A phenylalanine on a loop of the target, an MmcQ-like protein from Bacillota, offered its ring as a resting place for two helices of a 94-residue minibinder. Every structure and ranking described here is a prediction, with no measurement of affinity behind it.

Target sequence: MLELRQYCLDKKGAAEDFPFGEDIHVMKVGGKMFALLATGENGLQISLKCEPDLAETLRFQYQAIKPGYHLNKRHWNTVEVDGTVPEQELLSQIDLSYHLVFKGLPKAKQQLIHS

Starting binder sequence: SEDEEEFEELLEEFMEKMEKVFGKLYKEMEEEDYDDEEYDDLFNAALGITMDVAIAKNPAYKKFKKRILKIVYKAMRKEFKEVQKEIKRERRRQ

Backbone model:
């Protein structure tokens, strides 16, 4: 397991959950998923929320970035962690996913998390 | 046949995995206020991701993936929607 798990958990209000069983790590903010880490057929993968236009651009730019496996493909990408996507890009996509999910929370929850 | 016996064993095993996953999801659905699109995401993720993990641990699932997913989707989609309706009804009473 890369330090990607820890990077997610270092975000303010982040929590780890296992709604799909112990082998699938779901990172949540305000009770909503912003990252999903799993080891699948092709190795480690991380699924992240993204704006539709940017999600499509990233899929075009990187072969290891696919439409979200089993998720809304308009709003989710899955990144196969095979070394071809630079670490900085991966961390940036985690930051973006966290931000999107956080900004979608009720304002009262947002204030609680950042208070 | 041997293939059908293997299929039935894997289907039964996968149904047990899905029962555990959905048990946790139903608890989460009671605790968090999700919209309809988010509920659909949870259902689809539960089904697909659990199968991906099952294949990683036992490649024999790969041969039966489509058959198993079709059966499990039909069996669990109706129940999932009924739970969603009941949660919404309970919230309106409160």
């Amino acid at each position: 397991m890369l330090e990607l798990r820890q990077y997610c958990l270092d975000k303010k209000g982040a929590a780890e959950d296992f709604p799909f069983g112990e082998d699938i790590h779901v990172m949540k903010v305000g009770g909503k998923m912003f990252a999903l880490l799993a080891t699948g057929e092709n190795g480690l993968q991380i699924s992240l929320k993204c704006e539709p236009d940017l999600a499509e651009t990233l899929r075009f730019q990187y072969q290891a970035i696919k439409p979200g496996y089993h998720l809304n493909k308009r709003h989710w990408n899955t990144v196969e962690v095979d070394g071809t996507v630079p670490e900085q890009e991966l961390l940036s996509q985690i930051d973006l996913s966290y931000h999107l999910v956080f900004k979608g929370l009720p304002k009262a929850k947002q204030q609680l998390i950042h208070s | 046949s041997e293939d059908e016996e293997e299929f039935e064993e894997l289907l039964e095993e996968f149904m047990e995995k899905m029962e555990k996953v959905f048990g946790k999801l139903y608890k989460e659905m009671e605790e968090e206020d999700y919209d309809d699109e988010e509920y659909d995401d949870l259902f689809n993720a539960a089904l697909g991701i659990t199968m991906d993990v099952a294949i990683a641990k036992n490649p024999a699932y790969k041969k039966f993936k489509k058959r198993i997913l079709k059966i499990v989707y039909k069996a669990m989609r109706k129940e999932f929607k009924e739970v969603q309706k009941e949660i919404k009804r309970e919230r309106r009473r409160q």

In the starting model, that ring, Phe20, met Val21 from the binder's first helix and Ala45 and Ala46 from its second. Further along the second helix, Ile49 lay against the target's Ile24, Leu36 and His70. Salt bridges surrounded these nonpolar contacts, including those from the binder's Glu28 and Glu38 to the target's Lys28 and Lys32. Each design added mutations to the running best, which at first was the starting binder.

The first design, K24F/V53L, ranked lower than the start. In the binder, Lys24 had rested on the target's Pro19, and Val53 on its Ile24. With bulkier hydrophobic side chains at both positions, the complex could not be modelled with confidence, so there were no dependable new contacts to show which mutation was responsible.

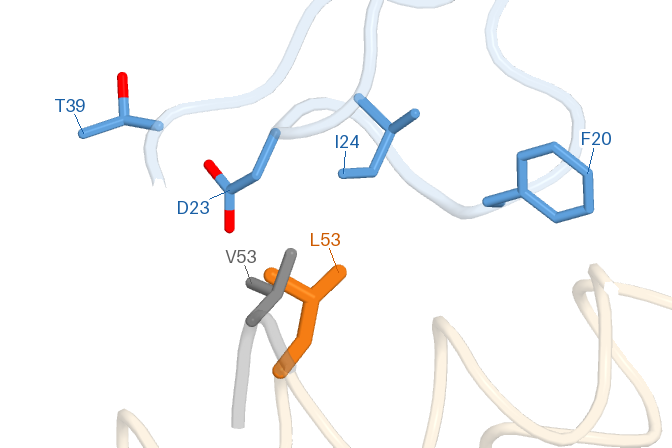
V53L is shown near the target's Phe20, Asp23, Ile24 and Thr39, with the old side chain gray, the new one orange and target residues blue. Only one of the repeated predictions is pictured each time, with dashes for its possible hydrogen bonds; the text follows the consensus of the predictions, so the two can differ.

K24V/D41R was far inferior by the score. Valine shortened the side chain that had reached the target's Pro19. Arginine reversed the charge of the binder's Asp41, which had lain against the target's Asn72. Repulsion from the target's Arg74 in that same region was conceivable, but this design also lacked a reliable binding pose, and the cause stayed open.

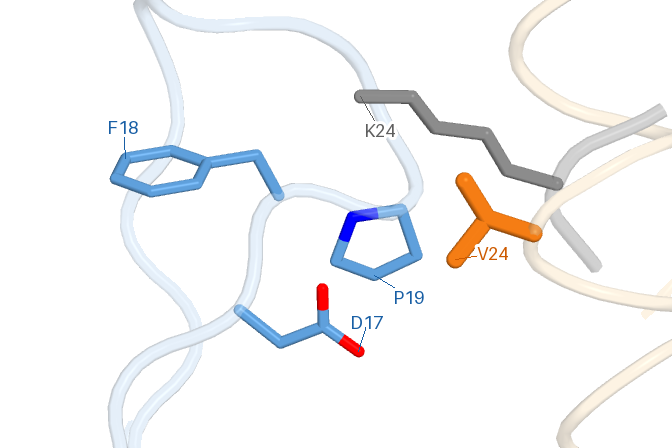
K24V is shown beside the target's Asp17, Phe18 and Pro19.

A46G ranked higher and became the running best. The binder's Ala46 had pressed its methyl group against the target's Phe20, whereas glycine only grazed the ring. Elsewhere, the binder's Asp41 gained contact with the target's Leu71 and a hydrogen bond to the backbone of Asn72. The binder's Glu37 traded its salt bridge with Arg74 for a hydrogen bond to His75, and its Ile49 left Leu36. Glycine usually costs a helix some stability, but here the extra room may have let the helix settle better against the target.

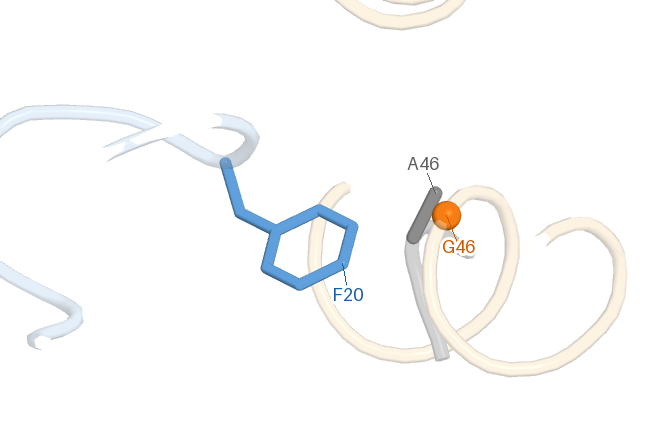
A46G is shown next to the target's Phe20.

Adding K62R gave a design that ranked lower. In the running best, Lys62 on the binder's third helix had no persistent partner, and arginine formed a salt bridge with the target's Glu41. Meanwhile, the binder's own Asp41 lost its contact with the target's Leu71. An exposed ion pair competes with water and often contributes little, so the new bridge may not have repaid the lost packing.

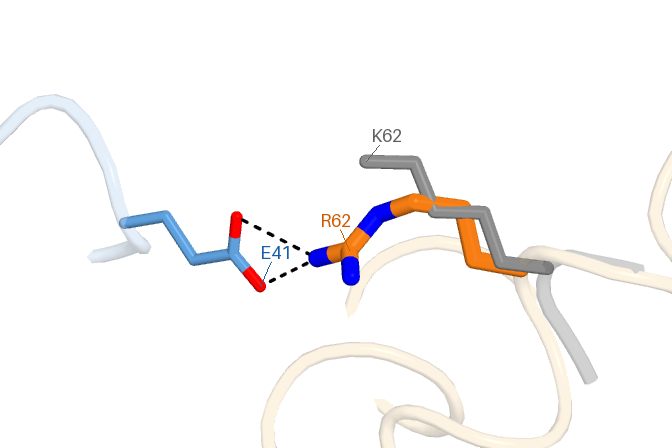
K62R is shown with the target's Glu41.

K24R, on its own, was inferior by the score. Arginine kept the lysine's contact with the target's Pro19 and added a salt bridge to Asp17 and a hydrogen bond to the backbone of Phe18. Again, the binder's Asp41 came away from the target's Leu71. The local gains did not explain the result, although they may have come at the expense of the second helix's fit in this background.

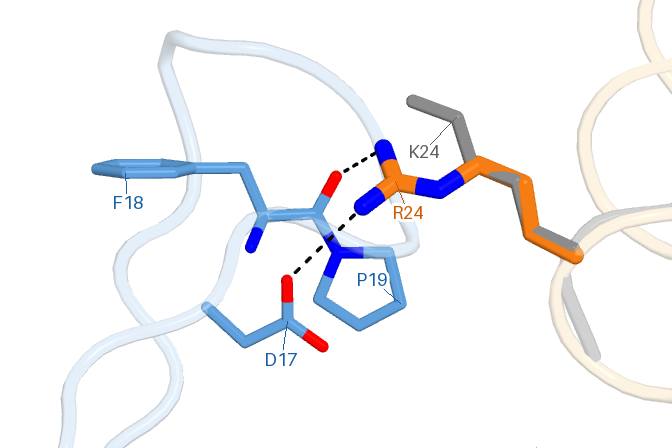
K24R is shown along the target's Asp17, Phe18 and Pro19.

With D52L, the design ranked far lower. The binder's Asp52 had both touched and hydrogen-bonded to the target's His70. Leucine lay against the target's Gly40, Gln45 and Tyr69 instead, while the binder's Lys62 picked up a salt bridge to the target's Glu41. A hydrocarbon side chain cannot satisfy polar neighbours, so the likely cost was the lost hydrogen bond, which the new packing did not make up for.

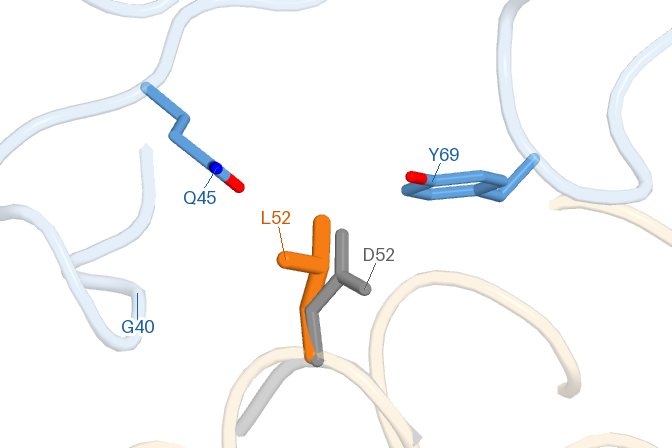
D52L is shown among the target's Gly40, Gln45 and Tyr69, with the old binder laid onto the new pose.

The pair E28Q/D52I ranked lower. At binder position 28, glutamine replaced the salt bridge to the target's Lys28 with hydrogen bonds to Lys28 and Asp17, and also touched Pro19. At position 52, isoleucine gave up the hydrogen bond to the target's His70 and leaned on Tyr69. The binder shifted, gaining contacts with the target's Met33 and His70 but losing the hydrogen bonds to His75 and the Asn72 backbone. The result fitted a preference for a polar residue at 52, though the two mutations could not be separated.

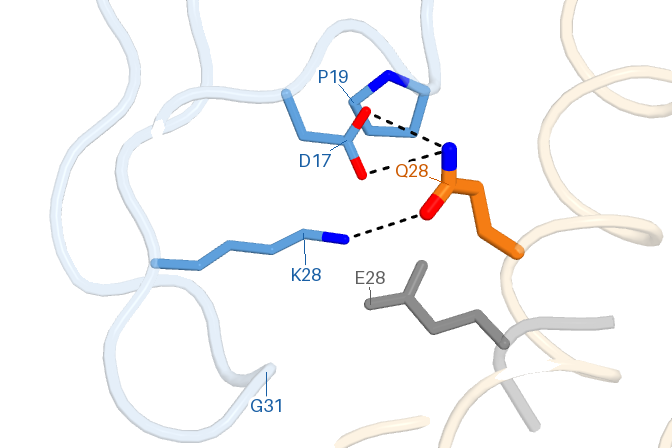
E28Q is shown with the target's Asp17, Pro19, Lys28 and Gly31.

G48N proved far inferior by the score. The backbone of the binder's Gly48 had hydrogen-bonded to the target's His70, a close approach made easier by having no side chain. Asparagine lay against the histidine without that bond, and the binder's Asp41 lost its bond to the target's Asn72 backbone. The added side chain probably held the helix away from this loop.

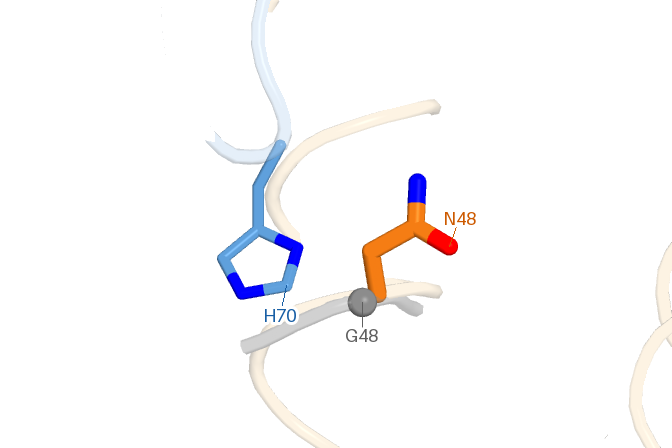
G48N is shown against the target's His70.

The E38K design ranked far lower. The binder's Glu38 had lain along the target's Lys32 and formed a salt bridge with it. After the charge reversal, the prediction settled on no trustworthy arrangement of the two proteins. Setting one lysine opposite another plausibly turned attraction into repulsion, suggesting that this ion pair helped to position the binder.

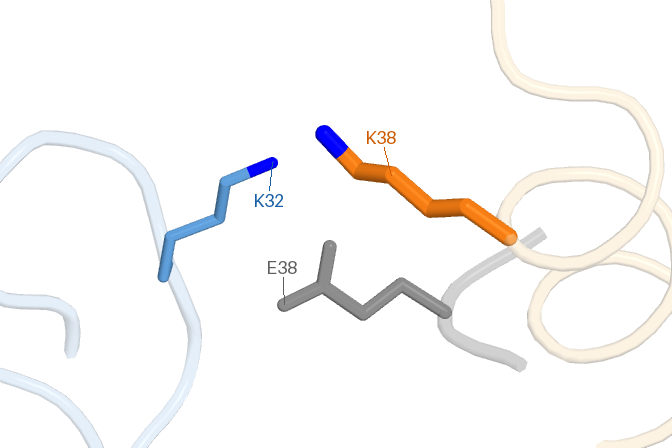
E38K is shown near the target's Lys32.

V21I ranked lower than the running best, which still carried only A46G. Isoleucine touched the target's Phe20 just as valine had, but the binder's Asp41 lost contact with the target's Leu71. The extra carbon found no new partner and may have nudged the binder out of place. Together with A46G, this suggested that there was little spare room around the ring.

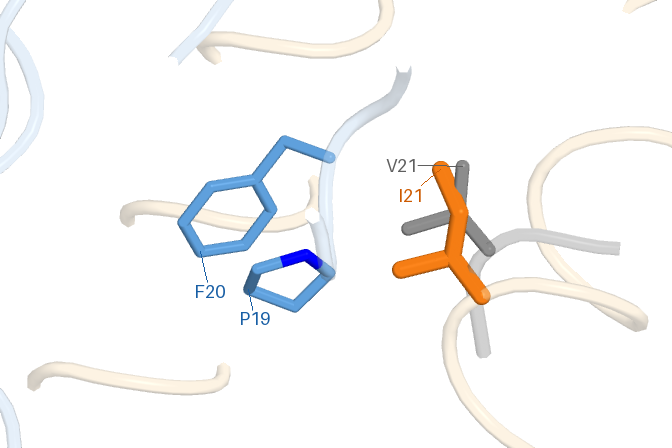
V21I is shown beside the target's Pro19 and Phe20.

D41F was superior by the score and joined A46G in the running best. The binder's aspartate had touched the target's Leu71 and hydrogen-bonded to Trp76 and the Asn72 backbone. Phenylalanine instead nestled against Leu36 and Trp76, and the binder moved. Its Leu42 now reached the target's Met33, its Ala45 met Tyr69, and its Ile49 regained Leu36. Hydrogen bonds to the target's His70 from the backbones of Ala45 and Gly48 disappeared, as did the bond from Glu37 to Asn72. Burying an aromatic ring against nonpolar side chains apparently outweighed those polar losses.

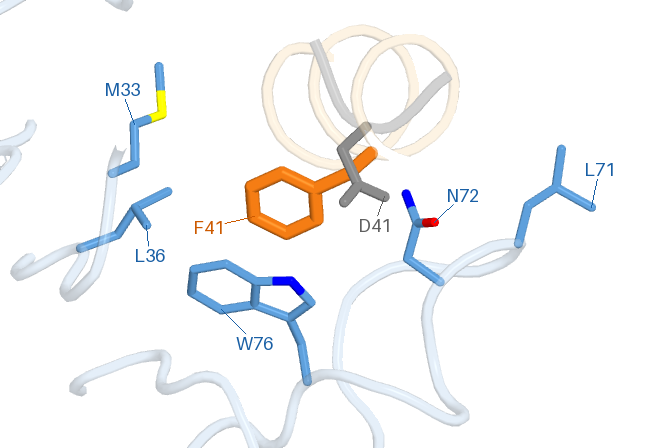
D41F is shown among the target's Met33, Leu36, Leu71, Asn72 and Trp76.

Y34L/F41D ranked about level with the running best and was not adopted. Leucine in the binder's loop rested on the target's Lys32, as tyrosine had. The restored Asp41 exchanged the ring's packing for its former hydrogen bonds, and the binder shifted, recovering the backbone bond from Ala45 to the target's His70 while Ile49 left Leu36 and Ala38. Since aspartate had previously ranked below phenylalanine, Leu34 may have compensated, but the contacts did not show how.

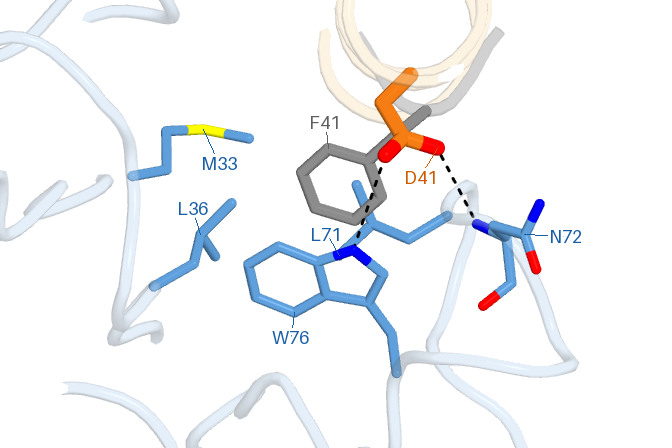
F41D is shown with the target's Met33, Leu36, Leu71, Asn72 and Trp76.

K24R/I49L ranked higher, and both mutations were carried forward. The binder's Lys24 had by now been only brushing the target's Phe18, Pro19 and Gly21, and arginine made firmer contact with Pro19 and Gly21. Leu49 kept the isoleucine's contacts with the target's Ile24, Leu36 and Tyr69 but dropped Ala38. Leucine favors helices more than isoleucine does, and its shape may have suited this hydrophobic patch. K24R alone had ranked lower in the earlier pose, so the gain could have come from Leu49, from arginine's new setting, or from both.

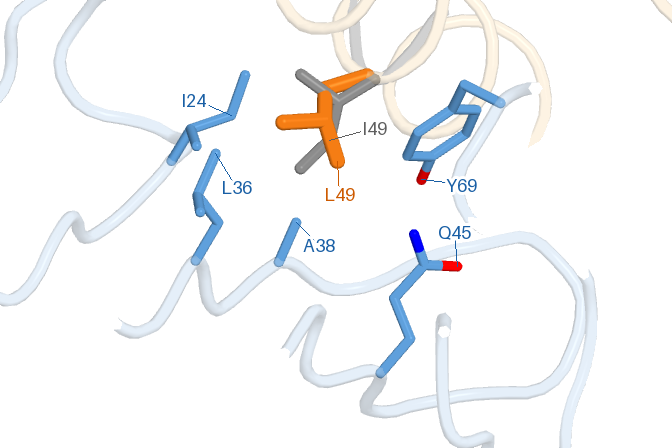
I49L is shown against the target's Ile24, Leu36, Ala38, Gln45 and Tyr69.

F41D/N44G was far inferior by the score. Aspartate again swapped packing on the target's Leu36 and Trp76 for hydrogen bonds. The binder's Asn44 had lain on the target's Leu71, while glycine scarcely reached His70. The binder's backbone bonds to His70 returned, but Leu49 lost the target's Leu36, and Arg24 and Glu28 lost contacts with Gly21 and Pro19, respectively. Reduced packing and another flexible glycine in the helix were both plausible costs.

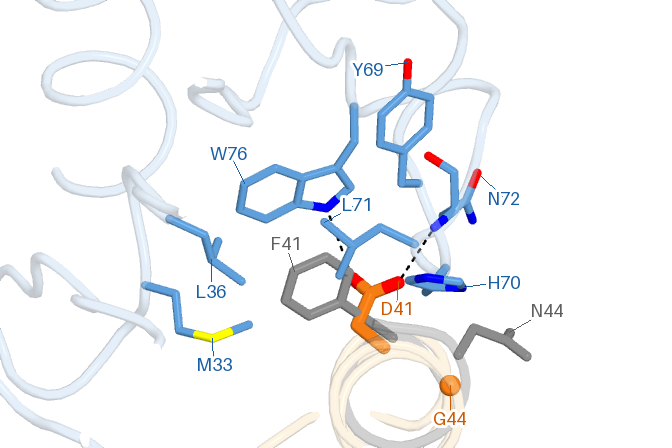
F41D/N44G is shown with the target's Met33, Leu36, Tyr69, His70, Leu71, Asn72 and Trp76.

The combination E28T/D35W ranked far lower. The binder's Glu28 had touched the target's Pro19 and paired with Lys28, despite sitting close to the like-charged Asp17. The binder's Asp35, in a loop, had no lasting contact. The mutant gave no credible pose. Losing the salt bridge might have mattered, but so might putting a bulky tryptophan in the loop.

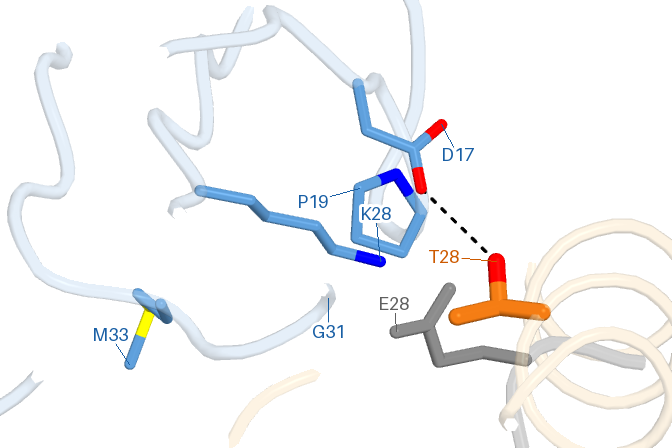
E28T is shown near the target's Asp17, Pro19, Lys28, Gly31 and Met33.

F41D by itself ranked lower. Aspartate recovered its hydrogen bonds to the target's Trp76 and Asn72 backbone, and the binder's Glu37 bonded to Asn72 and His75. However, the ring's packing on Leu36 and Trp76 was gone, along with contacts to the target's Pro19, Gly21 and Met33. This reversal supported phenylalanine at binder position 41. Its smaller drop compared with F41D/N44G also implied that Gly44 had carried a cost of its own.

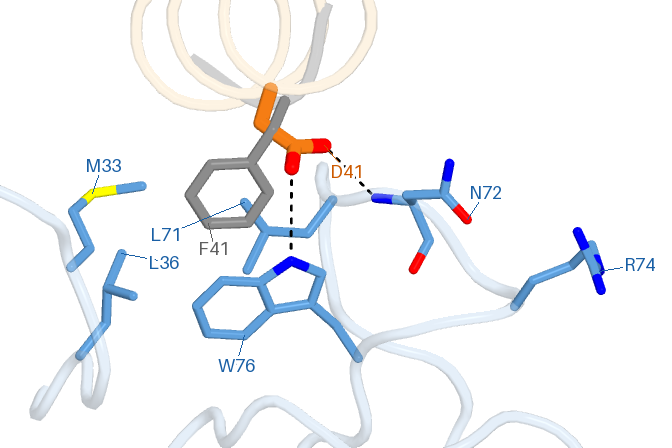
F41D is shown amid the target's Met33, Leu36, Leu71, Asn72, Arg74 and Trp76.

N44Y/D52A was inferior by the score. Tyrosine extended the contact of binder position 44 from the target's Leu71 to Tyr69 and His70. The binder's Asp52 had been hydrogen-bonding to the target's Gln45 and Tyr69 in this pose, and alanine merely skimmed Gln45 and the stretch from Thr39 to Glu41. Those lost bonds were a likely cause, in keeping with the other replacements of Asp52, although the tyrosine's effect was not isolated.

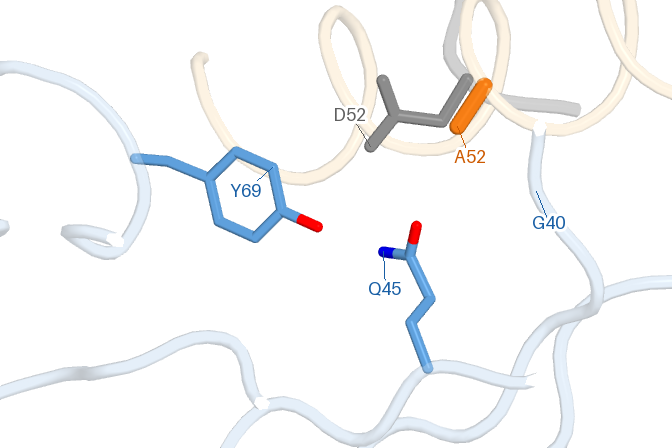
D52A is shown beside the target's Gly40, Gln45 and Tyr69.

The best design overall carried K24R/D41F/A46G/I49L. It ranked far higher than the start, and its interface was predicted with confidence.

Final binder sequence: SEDEEEFEELLEEFMEKMEKVFGRLYKEMEEEDYDDEEYDFLFNAGLGLTMDVAIAKNPAYKKFKKRILKIVYKAMRKEFKEVQKEIKRERRRQ

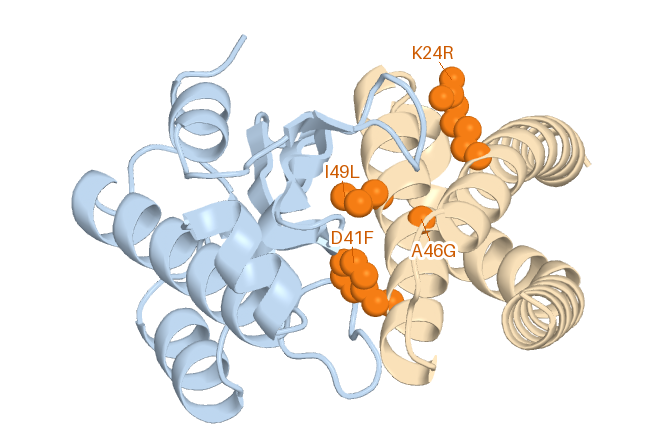
The final complex is shown with the target pale blue, the binder pale orange and the side chains that differ from the start as orange spheres.

For this target, the predictions favored a binder whose second helix presented a fitted hydrophobic face: phenylalanine at 41 against the target's Leu36 and Trp76, and leucine at 49 against Ile24, Leu36 and Tyr69. Leu49 earned its place only together with Arg24, which lay on the target's Pro19 and Gly21. Small binder residues were preferred where the proteins came close, with Val21 and Gly46 around the target's Phe20, and Gly48 in the pose that bonded to His70.

Around that core, the predictions favored Asp52 for hydrogen bonds to the target's Gln45 and Tyr69, Glu38 opposite its Lys32 and, less certainly, Glu28 opposite its Lys28. The changes to avoid in the binder were a positive charge at 38, a nonpolar side chain at 52, added bulk at 21 or 48, and probably glycine at 44. An extra salt bridge at the rim was no guarantee of a higher rank, particularly when packing elsewhere was lost.